# Fitting a minibinder to a Sphingomonas DUF4440 protein

This site poses a problem of mixed chemistry. The target, a DUF4440 domain-containing protein from an unclassified Sphingomonas, presents aromatic rings, prolines and aliphatic side chains interspersed with charged groups. A binder has to cover the greasy surfaces while leaving each charge access to water or a suitable partner.

Target sequence: MRYSSTYAGRFRRMIGISAVAAIMALAGESAAHPSRSASEPFVPLLRGFLDAERDFDQAGIAARITQDYVEVSPIGEVDERERMLGFYALANKRAAPAIALDEVTTQVVRDAATVTARLGYSVPGPDGQVRMIVMRGGFVFRRERGNWKIAFAQYTPIRPSKSGR

Starting minibinder, 71 residues: MAAPFDPIVIKAILEMAARFLEDNPDLPEEDRQMVQKILDKYFGGPLDFNDPELDSDIERLFDVIEEYLEE

The two are predicted to dock like this:
Amino acid sequence: MRYSSTYAGRFRRMIGISAVAAIMALAGESAAHPSRSASEPFVPLLRGFLDAERDFDQAGIAARITQDYVEVSPIGEVDERERMLGFYALANKRAAPAIALDEVTTQVVRDAATVTARLGYSVPGPDGQVRMIVMRGGFVFRRERGNWKIAFAQYTPIRPSKSGR
Amino acid sequence: MAAPFDPIVIKAILEMAARFLEDNPDLPEEDRQMVQKILDKYFGGPLDFNDPELDSDIERLFDVIEEYLEE
């Protein structure tokens, strides 16, 4: 029986609150005036966040996340802001893999944005071979004092395929 | 301590290994015991990124998974 899965599923239910999609439809076309589209630079923002993690730049990470930031790790742990920042303390610094971003999607509703991306981590293997860990990242950006910051992140490992790894 | 893994990659490999055990009940007993012992070591509390065995333990998990799935 799956009562352990039920407990983990409880946390997952708390996370799926992008229920603002209906509001986006209401906000369209209020003026025949040209308006900025959902062309916000979320790829550069996400890359900056990931680069700060790769570099163990704790202050850089802190500047890119909201005060109420929450992260759901690949193993289903819920890490609040200070616990997540603690993973990147200088005493824990390690060399880290290069991270490729692709398959980015964005949806913007007022001061929030949902961004997903395929994250490819190039991990060194024996004899200099390169191994890939691939995850789907889900990110919620929110404006905080006029700046886009990440309010939520979740990582789901992707099963390797024969052609992709 | 040469093969560094960042916190997210370590946790990804641990989750992949846990799922791997569940999905592959016919794994040879020696490999299953080794994977389970590593998972028990690291799922029992906070990760110690200064543990001298961490990178080699994670590497061993990755190796077993890759070798078994190569079929």
């Amino acid at each position: 029986m799956r009562y352990s899965s039920t407990y983990a599923g409880r946390f997952r239910r708390m996370i799926g609150i992008s229920a603002v999609a209906a509001i986006m439809a209401l906000a369209g076309e209020s003026a025949a005036h040209p308006s900025r589209s959902a062309s916000e630079p979320f790829v550069p923002l996400l890359r900056g966040f990931l680069d700060a993690e790769r570099d163990f730049d704790q202050a850089g990470i802190a500047a890119r996340i909201t005060q109420d930031y929450v992260e759901v790790s690949p193993i289903g742990e819920v890490d609040e802001r200070e616990r997540m920042l603690g993973f990147y303390a200088l005493a824990n610094k390690r060399a880290a893999p290069a991270i490729a971003l692709d398959e980015v999607t964005t949806q913007v509703v007022r001061d929030a944005a949902t961004v997903t991306a395929r994250l490819g981590y190039s991990v060194p293997g024996p004899d200099g071979q390169v191994r890939m860990i691939v995850m789907r990242g889900g990110f919620v950006f929110r404006r905080e004092r006029g700046n886009w910051k990440i309010a939520f992140a979740q990582y789901t490992p992707i099963r390797p395929s024969k052609s992709g790894r | 301590m040469a093969a560094p893994f960042d916190p997210i990659v370590i946790k990804a490999i641990l989750e992949m290994a846990a799922r791997f055990l569940e999905d592959n009940p016919d794994l040879p007993e020696e490999d299953r015991q080794m994977v389970q012992k590593i998972l028990d070591k690291y799922f029992g509390g906070p990760l110690d990124f200064n543990d001298p065995e961490l990178d080699s333990d994670i590497e061993r998990l990755f190796d077993v998974i890759e070798e078994y799935l190569e079929e």

All structures here were modeled, and the binding effects estimated from them have not been tested by experiment. Each mutant carried one swap and was compared with the reference, the best design up to that point.

## The loops and the start of helix 1

F49I replaced a binder loop phenylalanine that lay against the target's Phe87 and Asn92 and made a backbone hydrogen bond to its Arg94. Predicted affinity stayed about the same. Isoleucine kept the hydrogen bond but gave up the packing, which suggested that the ring contributed little.

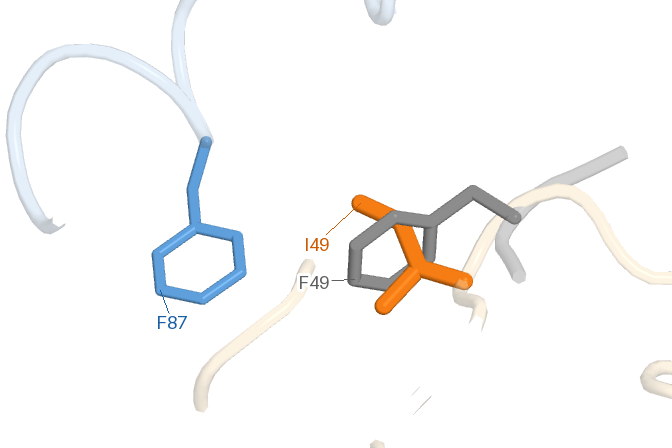
F49I near the target's Phe87, with the old binder laid onto the new pose, the old side chain gray, the new one orange and the target blue. Only one of the repeated predictions is pictured each time, with dashes for its possible hydrogen bonds; a bond that most other predictions lack is treated as absent in the text.

Near the binder's N-terminus, P4D removed a proline that rested on the target's Arg94 and Ala95. Computed binding hardly moved. Aspartate retained only the Ala95 contact, while the binder's Ala12 gained one with the target's Pro157. This loop position apparently did not require proline's rigid ring.

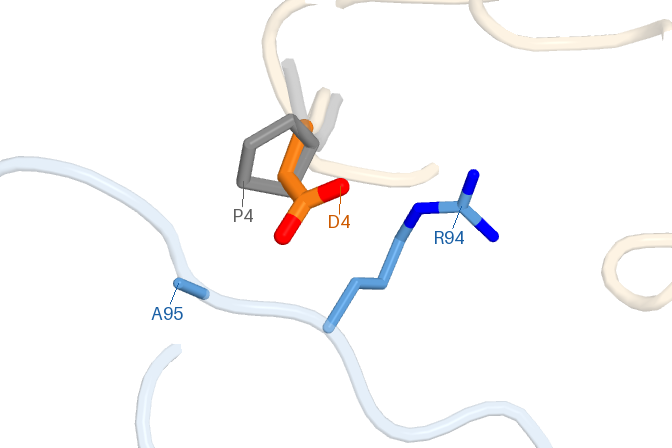
P4D beside the target's Arg94 and Ala95.

V9H changed a helix 1 valine that touched the target's Tyr121. The mutant underperformed in silico. Histidine reached the target's Ile133 as well as Tyr121, but the pose shifted. The binder's Phe5 now leaned on the target's Arg94, having lost its backbone hydrogen bond to that residue and its packing on Val123. A larger, more polar ring probably fitted poorly in this hydrophobic spot.

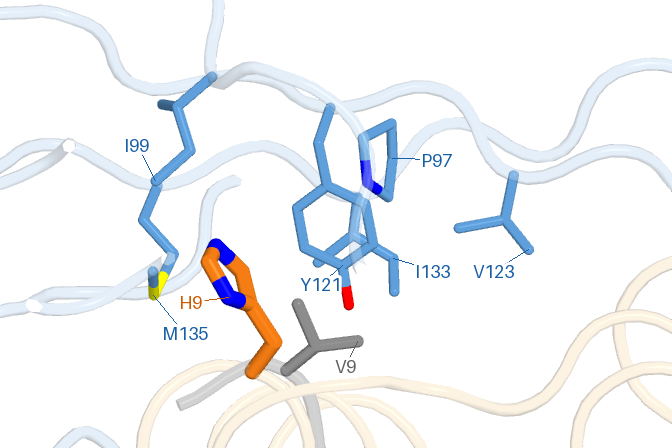
V9H among the target's Pro97, Ile99, Tyr121, Val123, Ile133 and Met135.

F49W put tryptophan in place of the phenylalanine that contacted the target's Phe87, Asn92 and Arg94. No real change in affinity was predicted. Tryptophan preserved the packing on Phe87 and Asn92 but lost the backbone hydrogen bond to Arg94. Taken with F49I, this suggested a position that accepted hydrophobic side chains of quite different shapes.

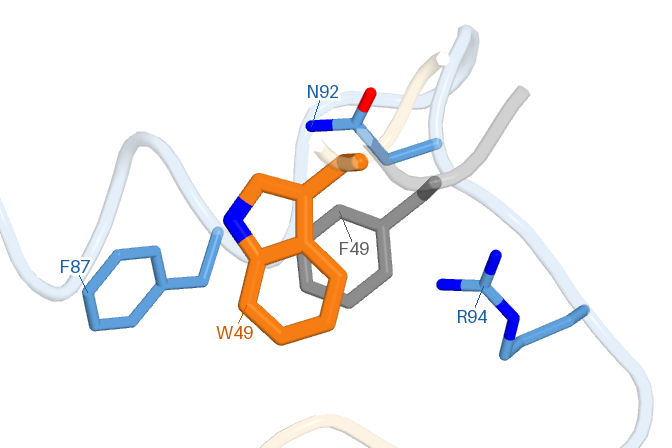
F49W with the target's Phe87, Asn92 and Arg94.

V9A shortened the valine lying against the target's Tyr121. This swap was expected to enhance affinity, and the mutant became the reference. Alanine only grazed the target's Pro97, Tyr121 and Ile133. Elsewhere, the binder's Asn50 gained a hydrogen bond to the target's Asn92, and its Met16 left the target's Ile133. A small, helix-friendly side chain may have let the helix settle more comfortably, consistent with the penalty for histidine.

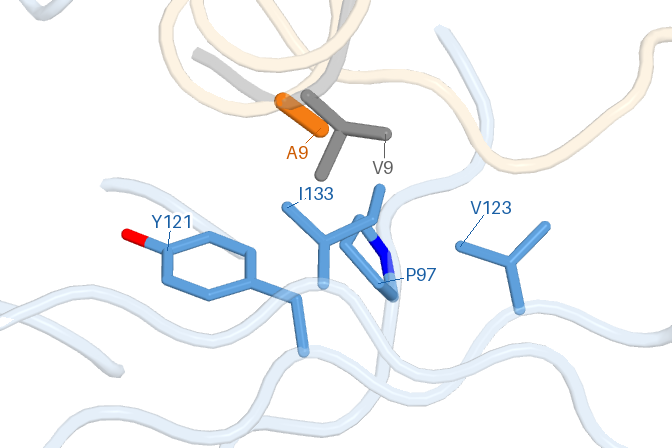
V9A facing the target's Pro97, Tyr121, Val123 and Ile133.

## The binder's tail and the faces of helix 1

L69D altered a leucine near the binder's C-terminus whose backbone was hydrogen-bonded to the target's Lys162. Computed binding went up, so Asp69 joined Ala9 in the reference. The aspartate formed a salt bridge with the target's Arg159, while the binder's Pro4 lost a contact with the target's Val123. An acid plausibly suited these basic surroundings better than leucine did.

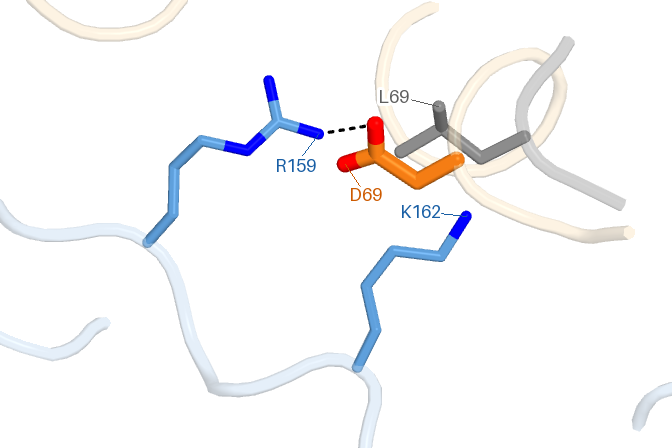
L69D near the target's Arg159 and Lys162.

In helix 1, E15L exchanged a glutamate that lay across the target's Pro74, Ile75 and Pro157. Predicted affinity was much lower. Leucine kept only Pro157, and contacts changed around the binder's N-terminus: Asp6 and Ala9 met the target's Tyr121, Pro4 left its Ala95, and Phe5 traded Val123 and the Arg94 hydrogen bond for packing on Arg94. Nonpolar neighbors might seem to invite leucine, but its branched shape may have been unable to follow the same surface.

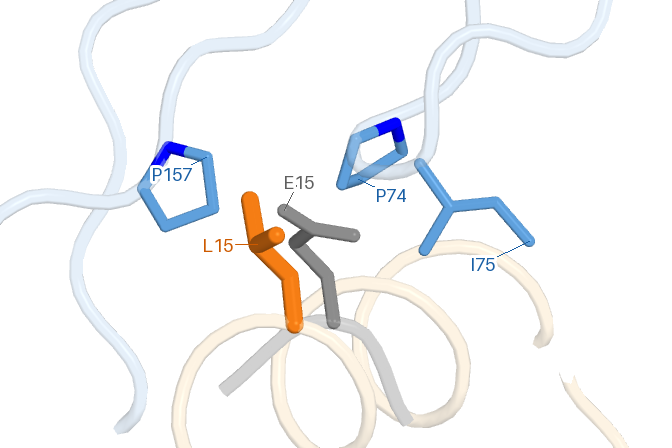
E15L against the target's Pro74, Ile75 and Pro157.

D6L replaced the aspartate just before helix 1, which touched the target's Ala96 and Pro97. The swap was expected to reduce affinity. Leucine spread over the target's Arg54, Phe56, Ala96, Ile99 and Tyr121. The binder's Ala9 gained packing on Tyr121, its Lys11 gained Phe87 but lost Ile75, and its Pro4 left Ala95. Aspartate often caps the start of a helix, so losing that role may have outweighed the broader contact.

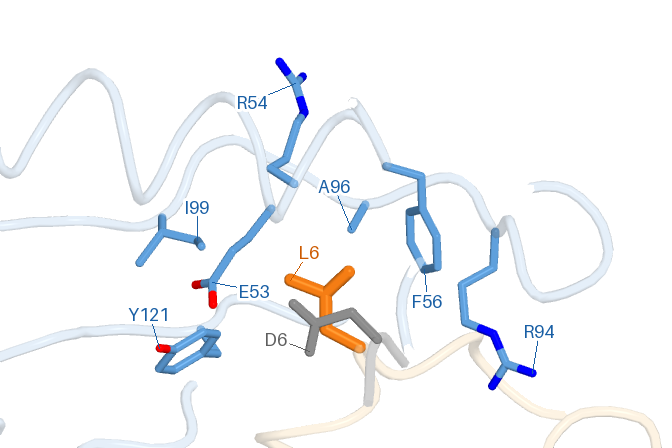
D6L surrounded by the target's Glu53, Arg54, Phe56, Arg94, Ala96, Ile99 and Tyr121.

Back in the tail, D69W removed the aspartate paired with the target's Arg159. The mutant performed much like the reference in silico, and Asp69 stayed. Tryptophan packed on the target's Pro160 instead. The salt bridge therefore seemed replaceable, perhaps because an aromatic ring against proline offered a comparable benefit.

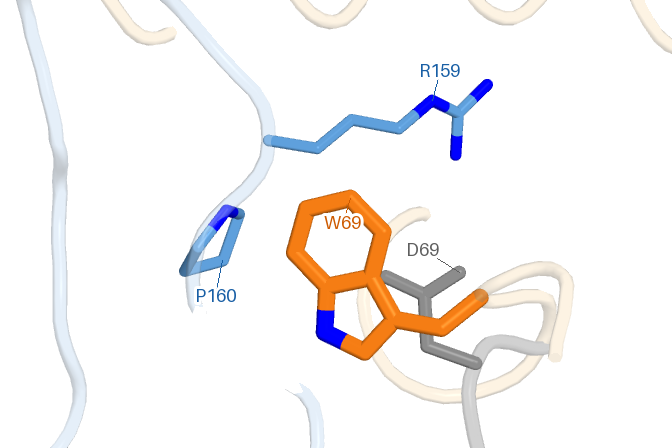
D69W beside the target's Arg159 and Pro160.

E15G deleted the side chain that spanned the target's Pro74, Ile75 and Pro157. Computed binding went down sharply. Glycine barely reached Pro74 and Ile75; the binder's Lys11 gained the target's Phe87, and its Asp6 lost Pro97. Glycine offers little surface and tends to destabilize helices. Since leucine also fared badly, glutamate's long, unbranched stem and polar tip probably mattered together, although no salt bridge accounted for the preference.

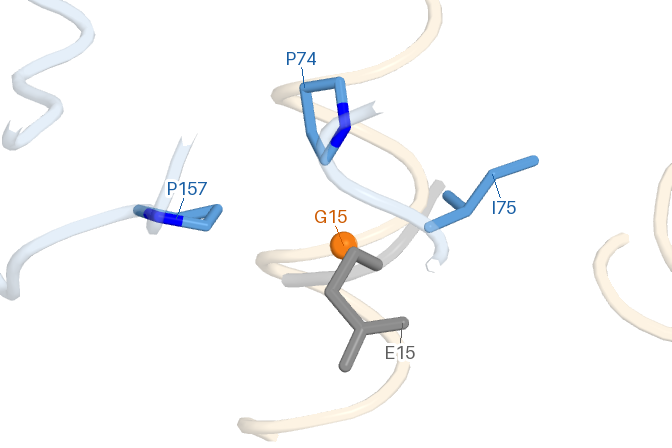
E15G with the target's Pro74, Ile75 and Pro157.

## The N-terminus, helix 1 and helix 3

A3G changed a binder alanine that had no persistent contact with the target. Predicted affinity was higher, and Gly3 was carried into the reference alongside Ala9 and Asp69. Glycine itself only brushed the target's Arg94 and Ala95, but the binder's Met1 now packed on both and its Ala2 on Arg94. Its Pro4 left Ala95, and its Glu15 left the target's Ile75. Glycine's backbone freedom likely allowed the terminus to lie along this target loop.

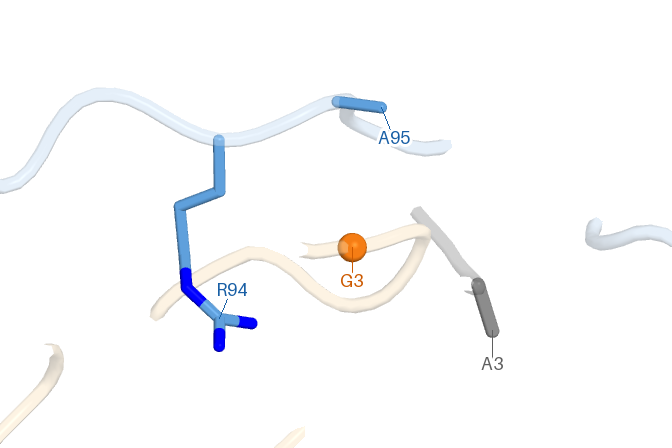
A3G near the target's Arg94 and Ala95, with the old binder laid onto the new pose.

On helix 3, D63N neutralized an aspartate that formed a salt bridge with the target's Arg131. Computed binding held about steady. Asparagine hydrogen-bonded to the same arginine, and that may have sufficed because the binder's Glu66 still supplied a negative charge there.

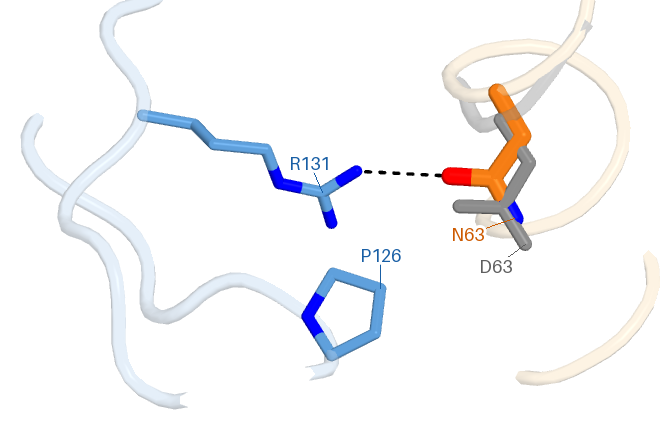
D63N with the target's Pro126 and Arg131.

I13V trimmed a helix 1 isoleucine that rested on the target's Ile133. The swap was expected to leave affinity essentially unchanged. Valine maintained the contact, and the binder's Phe5 also reached Ile133, so the missing carbon was apparently dispensable.

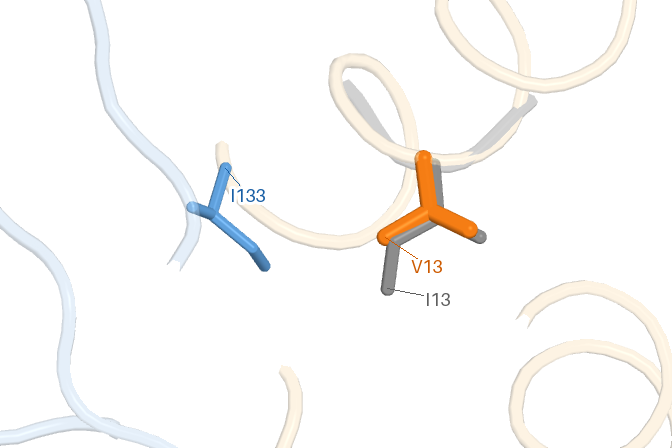
I13V against the target's Ile133.

P4L replaced the proline that, in this reference, packed on the target's Val123 and Pro124. The mutant underperformed in silico. Leucine touched the target's Ala95, Ala96 and Pro124, the pose shifted, and the binder's Met1 and Ala2 lost the packing that had arrived with Gly3. Leucine's bulk may have displaced the terminus. The smaller aspartate had been tolerated here, though in an earlier reference.

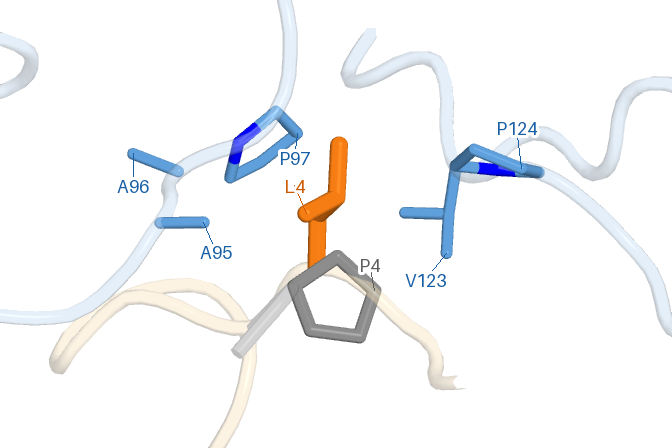
P4L among the target's Ala95, Ala96, Pro97, Val123 and Pro124.

R19E reversed the charge of a helix 1 arginine that only skimmed the target's Met14. Predicted affinity was neither clearly higher nor lower. Glutamate made slight contact with the target's Arg159, and the binder's Met16 gained packing on the target's Pro157. The position was probably too peripheral for either charge to matter much.

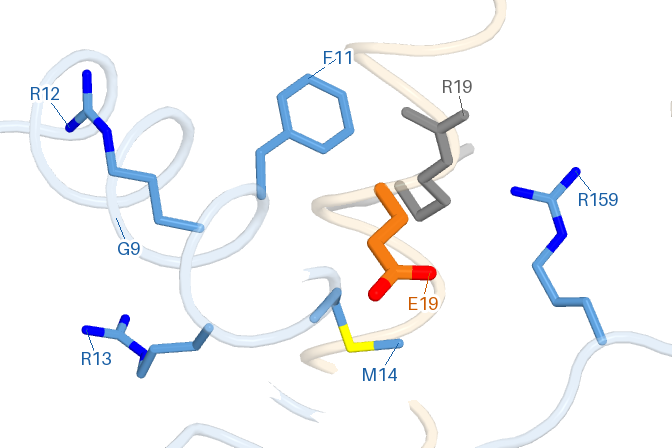
R19E with the target's Gly9, Phe11, Arg12, Arg13, Met14 and Arg159.

D55Q took the charge from a helix 3 aspartate that formed a salt bridge with the target's Arg94. This swap was expected to reduce affinity greatly. Glutamine found no lasting partner, and the pose shifted. The binder's Met1 lost the target's Ala95, while its Ala2 lost both its packing on Arg94 and a backbone hydrogen bond with Ala95. Asp55 may have held the arginine in place as a platform for the N-terminus, though glutamine's extra length could also have hurt.

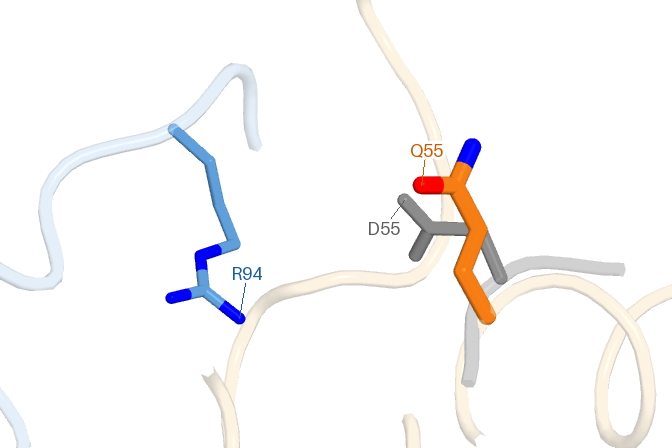
D55Q beside the target's Arg94.

## The whole interface

The best design combined A3G, V9A and L69D. It far outperformed the starting binder in silico, and its interface was modeled with confidence.

Final sequence: MAGPFDPIAIKAILEMAARFLEDNPDLPEEDRQMVQKILDKYFGGPLDFNDPELDSDIERLFDVIEEYDEE

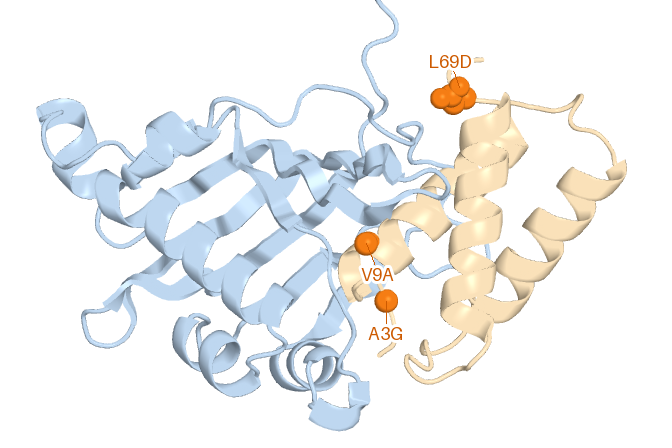
The final complex, with the target pale blue, the binder pale orange and the side chains that differ from the start shown as orange spheres.

The predictions favored keeping the binder's Asp55 against the target's Arg94 and its Glu15 across Pro74 and Pro157, since replacing either brought the largest computed losses. They also favored aspartate over leucine at binder position 6, a small side chain at 9, and a flexible glycine at 3 that appeared to let the terminus settle on the target's Arg94 and Ala95. Aspartate and tryptophan served about equally at 69, and the Asp69 salt bridge was not among the final model's steady contacts.

Much of the modeled interface rested on binder residues that were never swapped. Phe5, Pro7, Ile8 and Ala12 covered the target's hydrophobic surface, including Phe56, Pro74, Phe87, Tyr88, Val123, Met135 and Tyr155. The binder's Lys11 paired with the target's Glu77 and Asp79, its Asp23 with Arg159, and its Glu66 with Arg131. Binder positions 13, 19, 49 and 63 tolerated the alternatives tried.

For this target, the predictions favored a close fit and well-placed acidic residues over added hydrophobic bulk. The choices they argued against were leucine at binder positions 4, 6 or 15, histidine at 9, glycine at 15 and a neutral glutamine at 55.